Designing a minibinder for a methylated-DNA-protein-cysteine methyltransferase related protein

The target is the methylated-DNA-protein-cysteine methyltransferase related protein of Pseudomonas panipatensis.

Target sequence: MCQRPSPSAPSAPDRQSQQMRREAIYLALSQVPQGFVVSYGELAALAGLGRAARLVGRILGQLPEDSRLPWHRVIAAGGRISLPLGSPSGDEQRARLRAEGVRIHNDRVDIRRHGWLSNQLS

Starting binder sequence: QNLANLSEAMMESAILWMLAAGDEEIEEYVDRIQEIHSDESLSRREKLRQYAEIFEEYLEYFEREVEENPELREEYEEFKRFYESLR

Predicted complex (target, then binder):
């Protein structure tokens, strides 16, 4: 007979839980190397947050302007750059990726070449 | 609401980031956002209204996802409160 312990996690998120999730995302993000990208969903999974891609997007949008975290290395699924060209963050993201040698074609990054997780398997 | 006193630029940035991290079906939203953003005949205020309409459509999609993934409910309610602050 297999017994499973009951979960003891809080029944609702609180400030401490939100801070822990933010810190987990920051840690995972800090590990993405120059010249590589991950998706919002991949970063959520790396941070131990399951399907919380939207949480990642919200947290990255709240970073201060002087943050040194490599938020520019996070893109939408399929390699799409989803922040619009002409917006401050969208232009900055494209500029930083290009400076790192990441090729962008039709607002997509070639994830076979630049995807961090796909290249770790090689 | 803690979103009181955000400038229009900060509201625009928040909307764009919250929509940017959509799931596999974001392509249509991304294309529509880019078209609106590039339209020089629209003021920032008009762009914000159109982004809010896209955000509302996205919330309907997100609500269905919460039904399958109840752990997402708090995040959905936060997005919904943000949308209500735009009206």
């Amino acid at each position: 007979m297999c017994q499973r312990p009951s979960p003891s996690a809080p029944s609702a998120p609180d400030r401490q839980s939100q801070q822990m999730r933010r810190e987990a995302i920051y840690l995972a993000l800090s590990q993405v190397p120059q010249g590589f990208v991950v998706s919002y969903g991949e970063l959520a999974a790396l941070a131990g947050l399951g399907r919380a891609a939207r949480l990642v997007g919200r947290i990255l949008g709240q970073l201060p302007e002087d943050s040194r975290l490599p938020w520019h290395r996070v893109i939408a699924a399929g390699g799409r750059i989803s922040l619009p060209l002409g917006s401050p963050s969208g232009d900055e993201q494209r500029a930083r990726l290009r400076a790192e040698g990441v090729r962008i074609h039709n607002d997509r990054v070639d994830i076979r070449r630049h995807g961090w997780l796909s290249n770790q398997l090689s | 609401q803690n979103l009181a006193n955000l400038s229009e630029a900060m509201m625009e940035s928040a909307i764009l980031w919250m929509l940017a991290a959509g799931d596999e079906e974001i392509e249509e939203y991304v294309d529509r956002i880019q078209e609106i953003h590039s339209d020089e005949s629209l003021s920032r205020r008009e762009k914000l209204r159109q982004y809010a309409e896209i955000f509302e459509e996205y919330l309907e999609y997100f609500e269905r996802e919460v039904e399958e993934n109840p752990e997402l409910r708090e995040e959905y309610e936060e997005f919904k409160r943000f949308y209500e602050s735009l009206r």

Every structure and binding effect described here is a computed prediction; none has been measured.

With the starting binder as the parent sequence, is the D31N/E78R variant predicted to be worse at binding the target? Yes, far worse. In the parent, binder Asp31 forms a salt bridge with target Arg80, and binder Glu78 forms one with target Arg58. Asparagine removes the first charge and arginine reverses the second. The variant cannot be placed reliably on the target, probably because it matches these arginines poorly, although either mutation could be responsible.

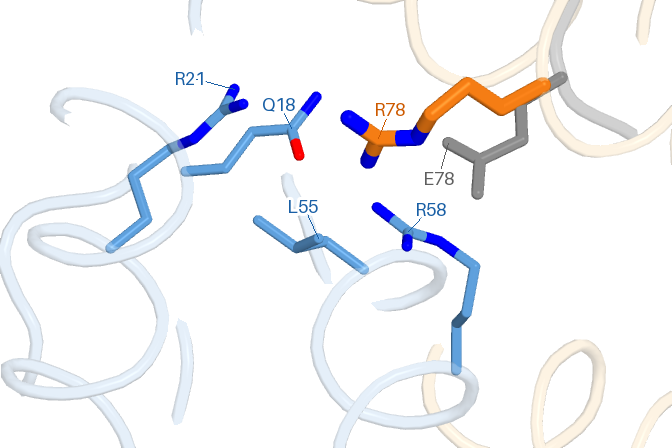
E78R is laid onto the earlier design's pose near target Gln18, Arg21, Leu55 and Arg58, with the old side chain gray, the new one orange and target residues blue. These views use one predicted model apiece and draw its polar contacts as dashes; the text goes by what most predictions agree on, which may be fewer bonds.

Does the S38R variant bind less well than the parent sequence in the model? Yes, much less well. Position 38, in the binder's second helix, makes no lasting contact as serine or as arginine. Yet the binder shifts: its Leu16 leaves target Pro84, its Trp17 leaves target Leu60 and Gly61, and its Glu12 finds target Ser87 and Ser89. The local contacts do not explain why.

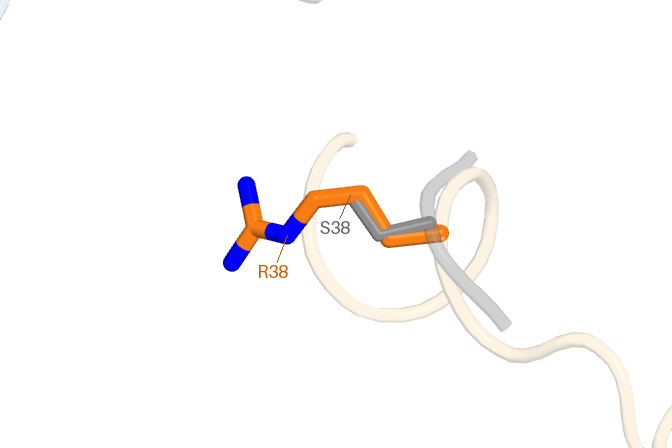
S38R is shown with no target residue close enough to draw.

Might the W17M/V30L/Q34K variant be expected to bind more poorly? Yes, far poorer binding is expected. In the parent, Trp17 of the first helix nestles among target Tyr40, Leu60, Gly61, Trp71 and Leu83 and hydrogen-bonds to Ser89. Binder Val30 rests against target Arg80 and Ser82, while binder Gln34 hydrogen-bonds to the backbone of target Leu85. No dependable pose emerges for the variant. Losing the broad tryptophan ring is a plausible cause, but the mutations cannot be separated.

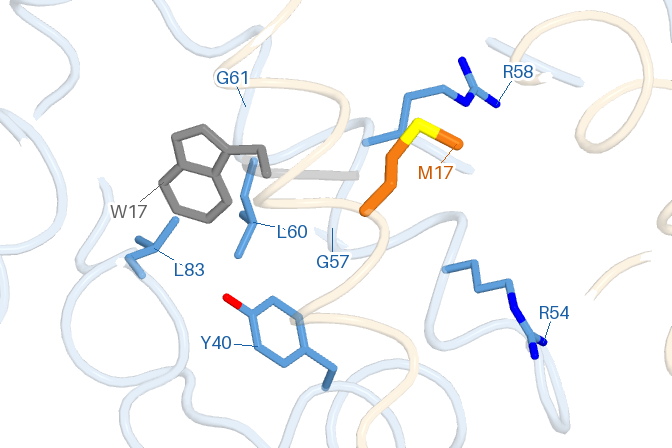
W17M is laid onto the earlier design's pose among target Tyr40, Arg54, Gly57, Arg58, Leu60, Gly61 and Leu83.

Is the A21E variant worse at binding, by prediction? Yes, by a wide margin. Binder Ala21 sits in the loop after the first helix, against target Tyr40. With glutamate there, the model finds no trustworthy arrangement of the complex. A longer, charged side chain presumably fits badly where a methyl group meets an aromatic ring.

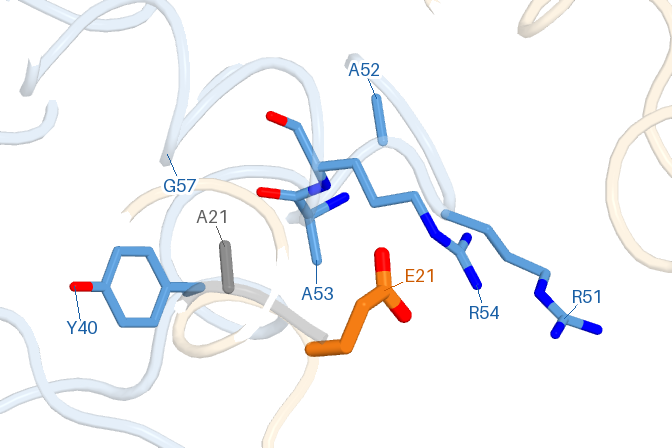
A21E is laid onto the earlier design's pose near target Tyr40, Arg51, Ala53 and Arg54.

Does the W17M/H37Y variant bind less well in the prediction? Yes, far less well. Binder Tyr37 keeps what histidine had, touching target Pro84 and hydrogen-bonding to the backbone of Gly86 and Ser87. Binder Met17, however, abandons the tryptophan's pocket for target Arg58, and the binder moves. This suggests that a slim, flexible methionine cannot anchor the helix as the ring does, though it is not tested alone.

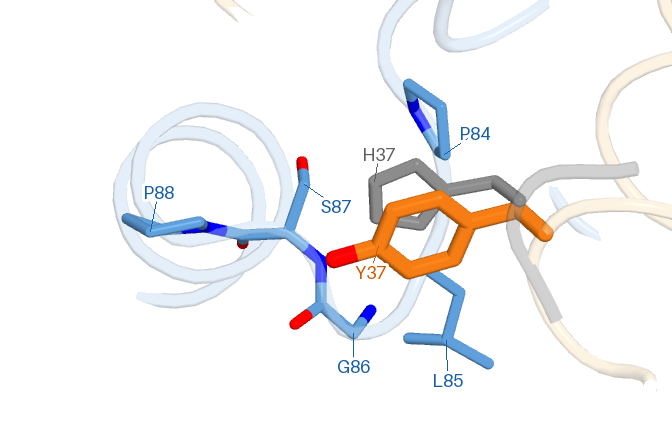
H37Y is shown beside the target stretch from Pro84 to Pro88.

Might the S13K variant be expected to bind more poorly? No; it should bind better. Binder Ser13, a helical turn before Trp17, has no stable contact with the target. The longer lysine just reaches target Gly61, Leu63 and Ser89, at the edge of the tryptophan's pocket. It may help cover that edge, but such light contacts explain the gain only in part. This design becomes the parent sequence.

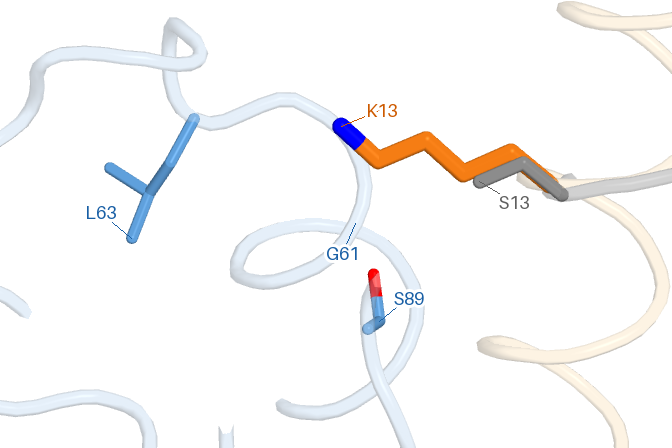
S13K is shown with target Gly61, Leu63 and Ser89.

Is the L19Q/V30Q/L48N variant predicted to be worse at binding than this parent? Yes, much worse. Binder Leu19 has no regular partner on the target, whereas Gln19 hydrogen-bonds to the backbone of target Ser82. Binder Gln30 adds a hydrogen bond to target Arg80, and position 48 stays out of the interface. Meanwhile the binder shifts, and its Trp17 loses target Tyr40 and Leu60. The two leucines may support the binder's own fold, which polar replacements could loosen.

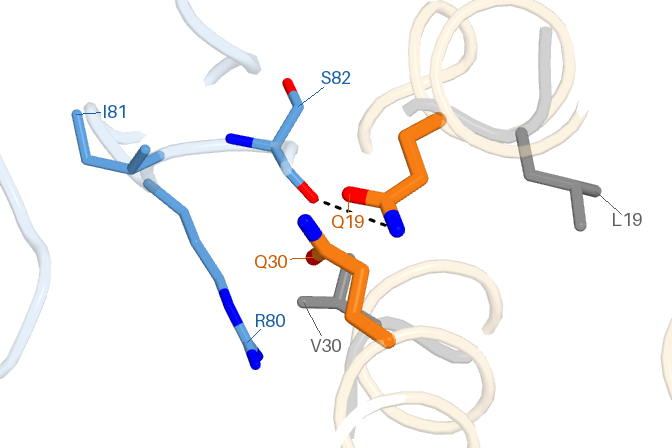
V30Q and L19Q are shown with target Arg80, Ile81 and Ser82.

Does the L19Q/H37Y variant bind less well in the model? Yes, less well. Binder Tyr37 again preserves the histidine's contacts, and binder Gln19 gains hydrogen bonds to target Tyr40 and Ser82. But the pose changes, and binder Trp17 again parts from target Tyr40 and Leu60. The new hydrogen bonds seem a poor trade for that nonpolar contact.

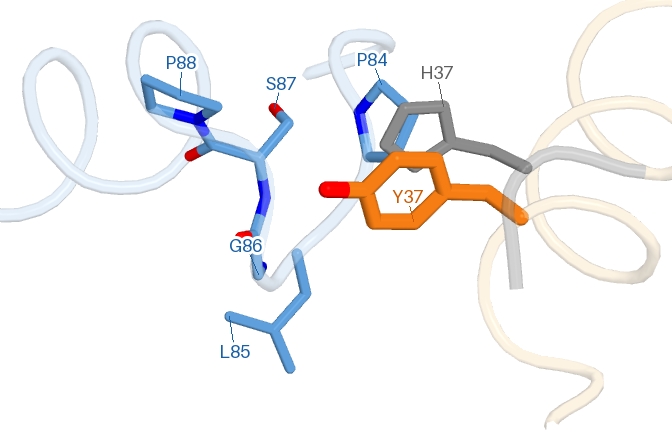
H37Y is shown with target Pro84, Leu85, Gly86, Ser87 and Pro88.

Might the L16M/L72F/E78F variant be expected to bind more poorly? No; better binding is expected. Binder Met16 keeps the leucine's contact with target Pro84 and extends to Ser87. In the fourth helix, Phe72 lies against target Arg51, which leucine only grazed. Binder Phe78 gives up salt bridges to target Arg21 and Arg58 but stays against Arg58, which now pairs with binder Glu75. Aromatic rings can lie favorably along arginine's flat, charged end, and that may contribute. All three mutations pass together into the parent sequence.

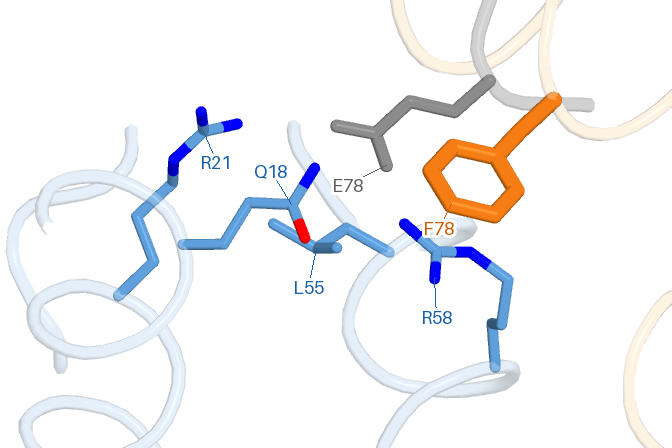
E78F is shown with target Gln18, Arg21, Leu55 and Arg58.

Is the L19Q/A21E variant worse at binding, as computed? Yes, far worse. Binder Gln19 hydrogen-bonds to target Ser82, and binder Glu21 trades the alanine's contact with target Tyr40 for a salt bridge to Arg54. The binder is displaced, with its Met16 off target Pro84 and its Trp17 off Leu60 and Gly61. As before, glutamate appears unable to take the alanine's place.

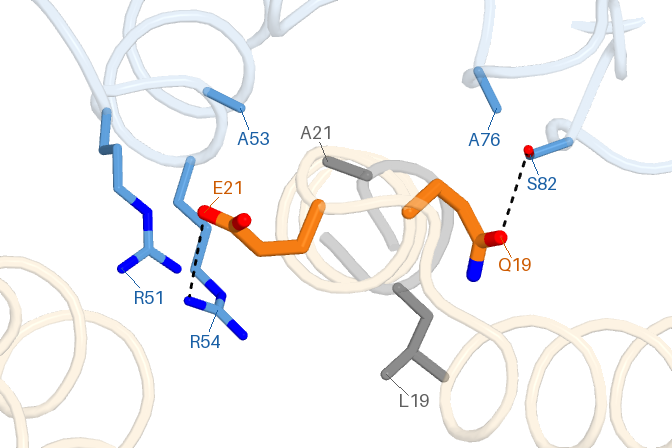
A21E and L19Q are shown with target Arg51, Ala53, Arg54, Ala76 and Ser82, the old binder laid onto the new pose.

Does the W17S/L19Q/S38R variant bind less well in the prediction? Yes, much less well. Binder Ser17 merely brushes target Gly57, and is presumably too small to fill the tryptophan's pocket. Binder Gln19 bonds to target Tyr40 and Ser82, while Arg38 still finds no partner. The pose shifts, and binder Ala20 loses its backbone hydrogen bond to target Ser82. Any of the three could contribute.

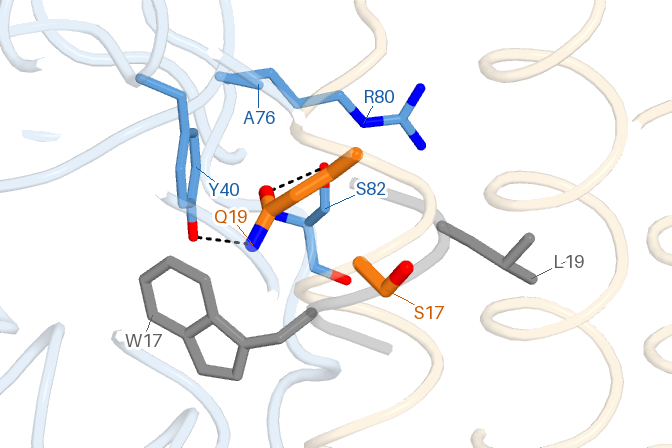
W17S and L19Q are shown with target Tyr40, Ala76, Arg80 and Ser82, the old binder laid onto the new pose.

Might the V30Q/F78Y variant be expected to bind more poorly? No; it should bind better. Binder Gln30 keeps the valine's contacts with target Arg80 and Ser82 and adds a hydrogen bond to Arg80. Binder Tyr78 keeps a ring against target Arg58, and its hydroxyl can now bond to target Gln62. Each adds a polar contact while preserving the existing fit, which likely explains the joint gain. It also suggests that the earlier loss involving V30Q came from its companion mutations. Both changes enter the parent sequence.

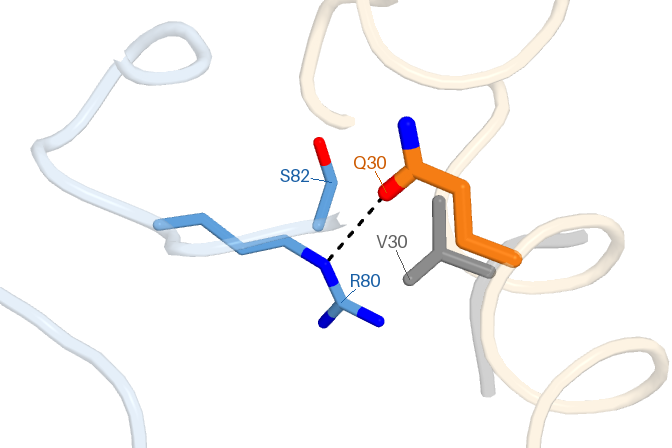
V30Q is shown with target Arg80 and Ser82.

Is the M16A/A21S/Y61D variant predicted to be worse at binding? Yes, markedly worse. Binder Ala16 no longer reaches target Pro84 or Ser87. Binder Ser21 loses target Tyr40 and only skims Ala53 and Arg54. In the third helix, Asp61 lacks even the tyrosine's faint contact with target Arg54. Binder Trp17 also loses its bond to target Ser89. Smaller or more polar side chains apparently leave the interface looser.

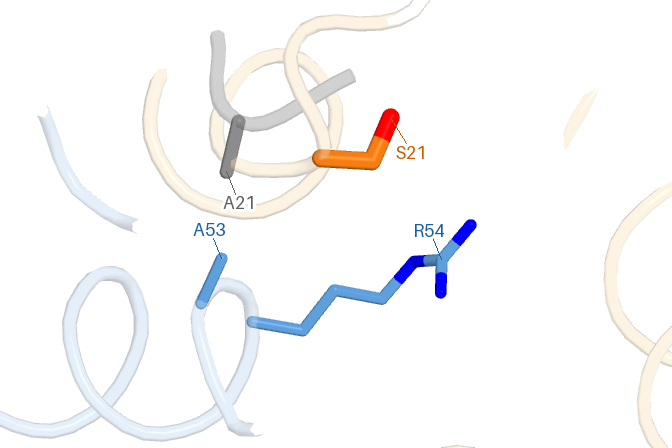
A21S is shown with target Ala53 and Arg54, the old binder laid onto the new pose.

Does the Y58R variant bind less well in the model? Yes, far less well. Binder Tyr58, in the third helix, lies against target Arg54 and hydrogen-bonds to it. Arginine in its place holds no lasting contact, and the binder shifts, pulling its Met16 from target Pro84 and its Trp17 from Tyr40. The likely reason is that target Arg54 loses an aromatic partner and is offered a like charge instead.

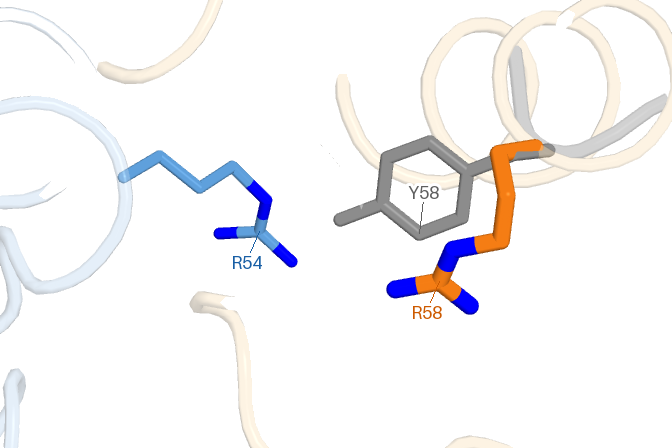
Y58R is shown with target Arg54.

Might the M16V/Q30L/E74R variant be expected to bind more poorly? Yes, much poorer binding is expected. Binder Val16 still touches target Pro84 but falls short of Ser87, and binder Leu30 cannot make the glutamine's hydrogen bond to target Arg80. Binder Glu74 bonds to target Gln18 and pairs with Arg21, whereas Arg74 puts a positive charge beside that arginine. Repulsion probably adds to the cost of the lost bonds.

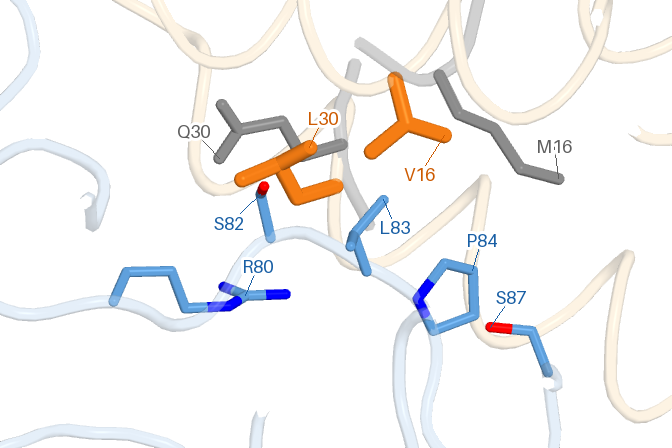
M16V and Q30L are shown with target Arg80, Ser82, Leu83, Pro84 and Ser87.

Is the E27H/E75Q variant worse at binding, by prediction? Yes, far worse. Binder Glu27 forms salt bridges with target Arg80 and Arg108, and histidine keeps neither. Binder Gln75 still touches target Arg58 but loses the glutamate's salt bridge there, along with contacts to Arg54 and Leu55. The pose shifts too. Removing negative charge opposite these arginines is the probable cause.

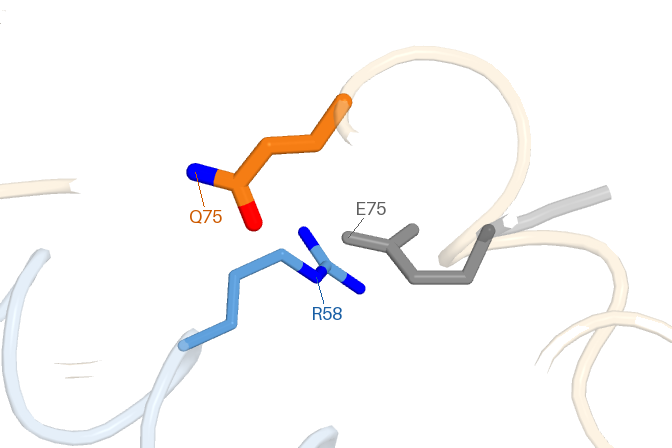
E75Q is shown with target Arg58, the old binder laid onto the new pose.

Does the K13S/Q30H/Y78D variant bind less well in the prediction? Yes, much less well. Binder Ser13 touches only target Gly61, undoing an earlier gain. Binder His30 keeps the bond to target Arg80 and adds bonds to the backbone of Ile81 and Ser82. Binder Asp78 forms a salt bridge with target Arg58 but lacks the ring and the bond to Gln62. Elsewhere, binder Trp17 loses its bond to target Ser89. The new polar contacts seem not to make up for these losses.

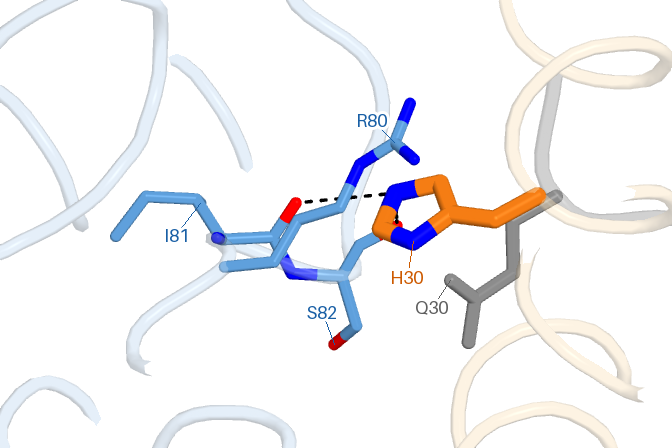
Q30H is shown with target Arg80, Ile81 and Ser82.

The best design overall is therefore the one formed by adding V30Q/F78Y, which differs from the start by S13K/L16M/V30Q/L72F/E78Y. It is predicted to bind far better than the starting binder, with a confidently modelled interface.

Final binder sequence: QNLANLSEAMMEKAIMWMLAAGDEEIEEYQDRIQEIHSDESLSRREKLRQYAEIFEEYLEYFEREVEENPEFREEYEYFKRFYESLR

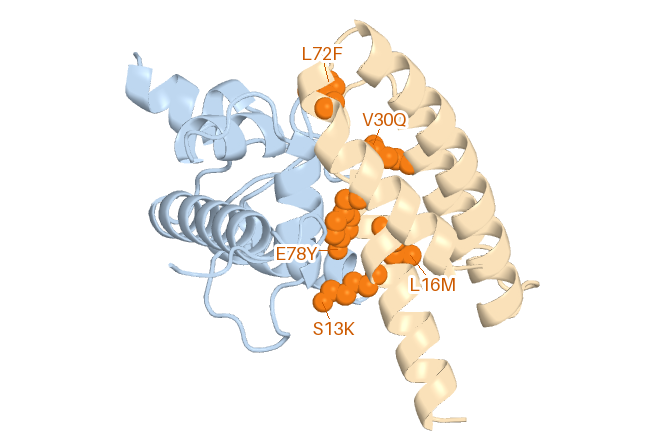
The whole final complex is shown with the target pale blue, the binder pale orange and the side chains that differ from the start as orange spheres.

What, then, does this target want from a binder? The predictions favor a tryptophan at binder position 17, filling the pocket lined by target Tyr40, Leu60, Gly61, Trp71 and Leu83. Around it they favor lysine at 13, methionine at 16 against target Pro84, and small alanines at 20 and 21. Binder Gln34 and His37 hold the backbone of the neighboring target loop.

Much of the remaining surface is arginine, and the predictions favor meeting it with both acids and rings. Binder Glu27 and Asp31 pair with target Arg80, helped by a hydrogen bond from Gln30, while binder Glu65, Glu74 and Glu75 pair with target Arg54, Arg21 and Arg58 respectively. Binder Tyr58, Phe72 and Tyr78 lie against target Arg54, Arg51 and Arg58. Most of these preferences rest on mutations made in groups, so individual contributions remain uncertain.

The predictions argue against shrinking Trp17, putting glutamate at 21, removing the acids at 27 and 75, or facing the target's arginines with positive charge at 58, 74 or 78. They also disfavor arginine at 38, and every design with glutamine at 19 is predicted to bind less well than its parent. Added hydrogen bonds and salt bridges look worthwhile only when the binder keeps its first helix seated.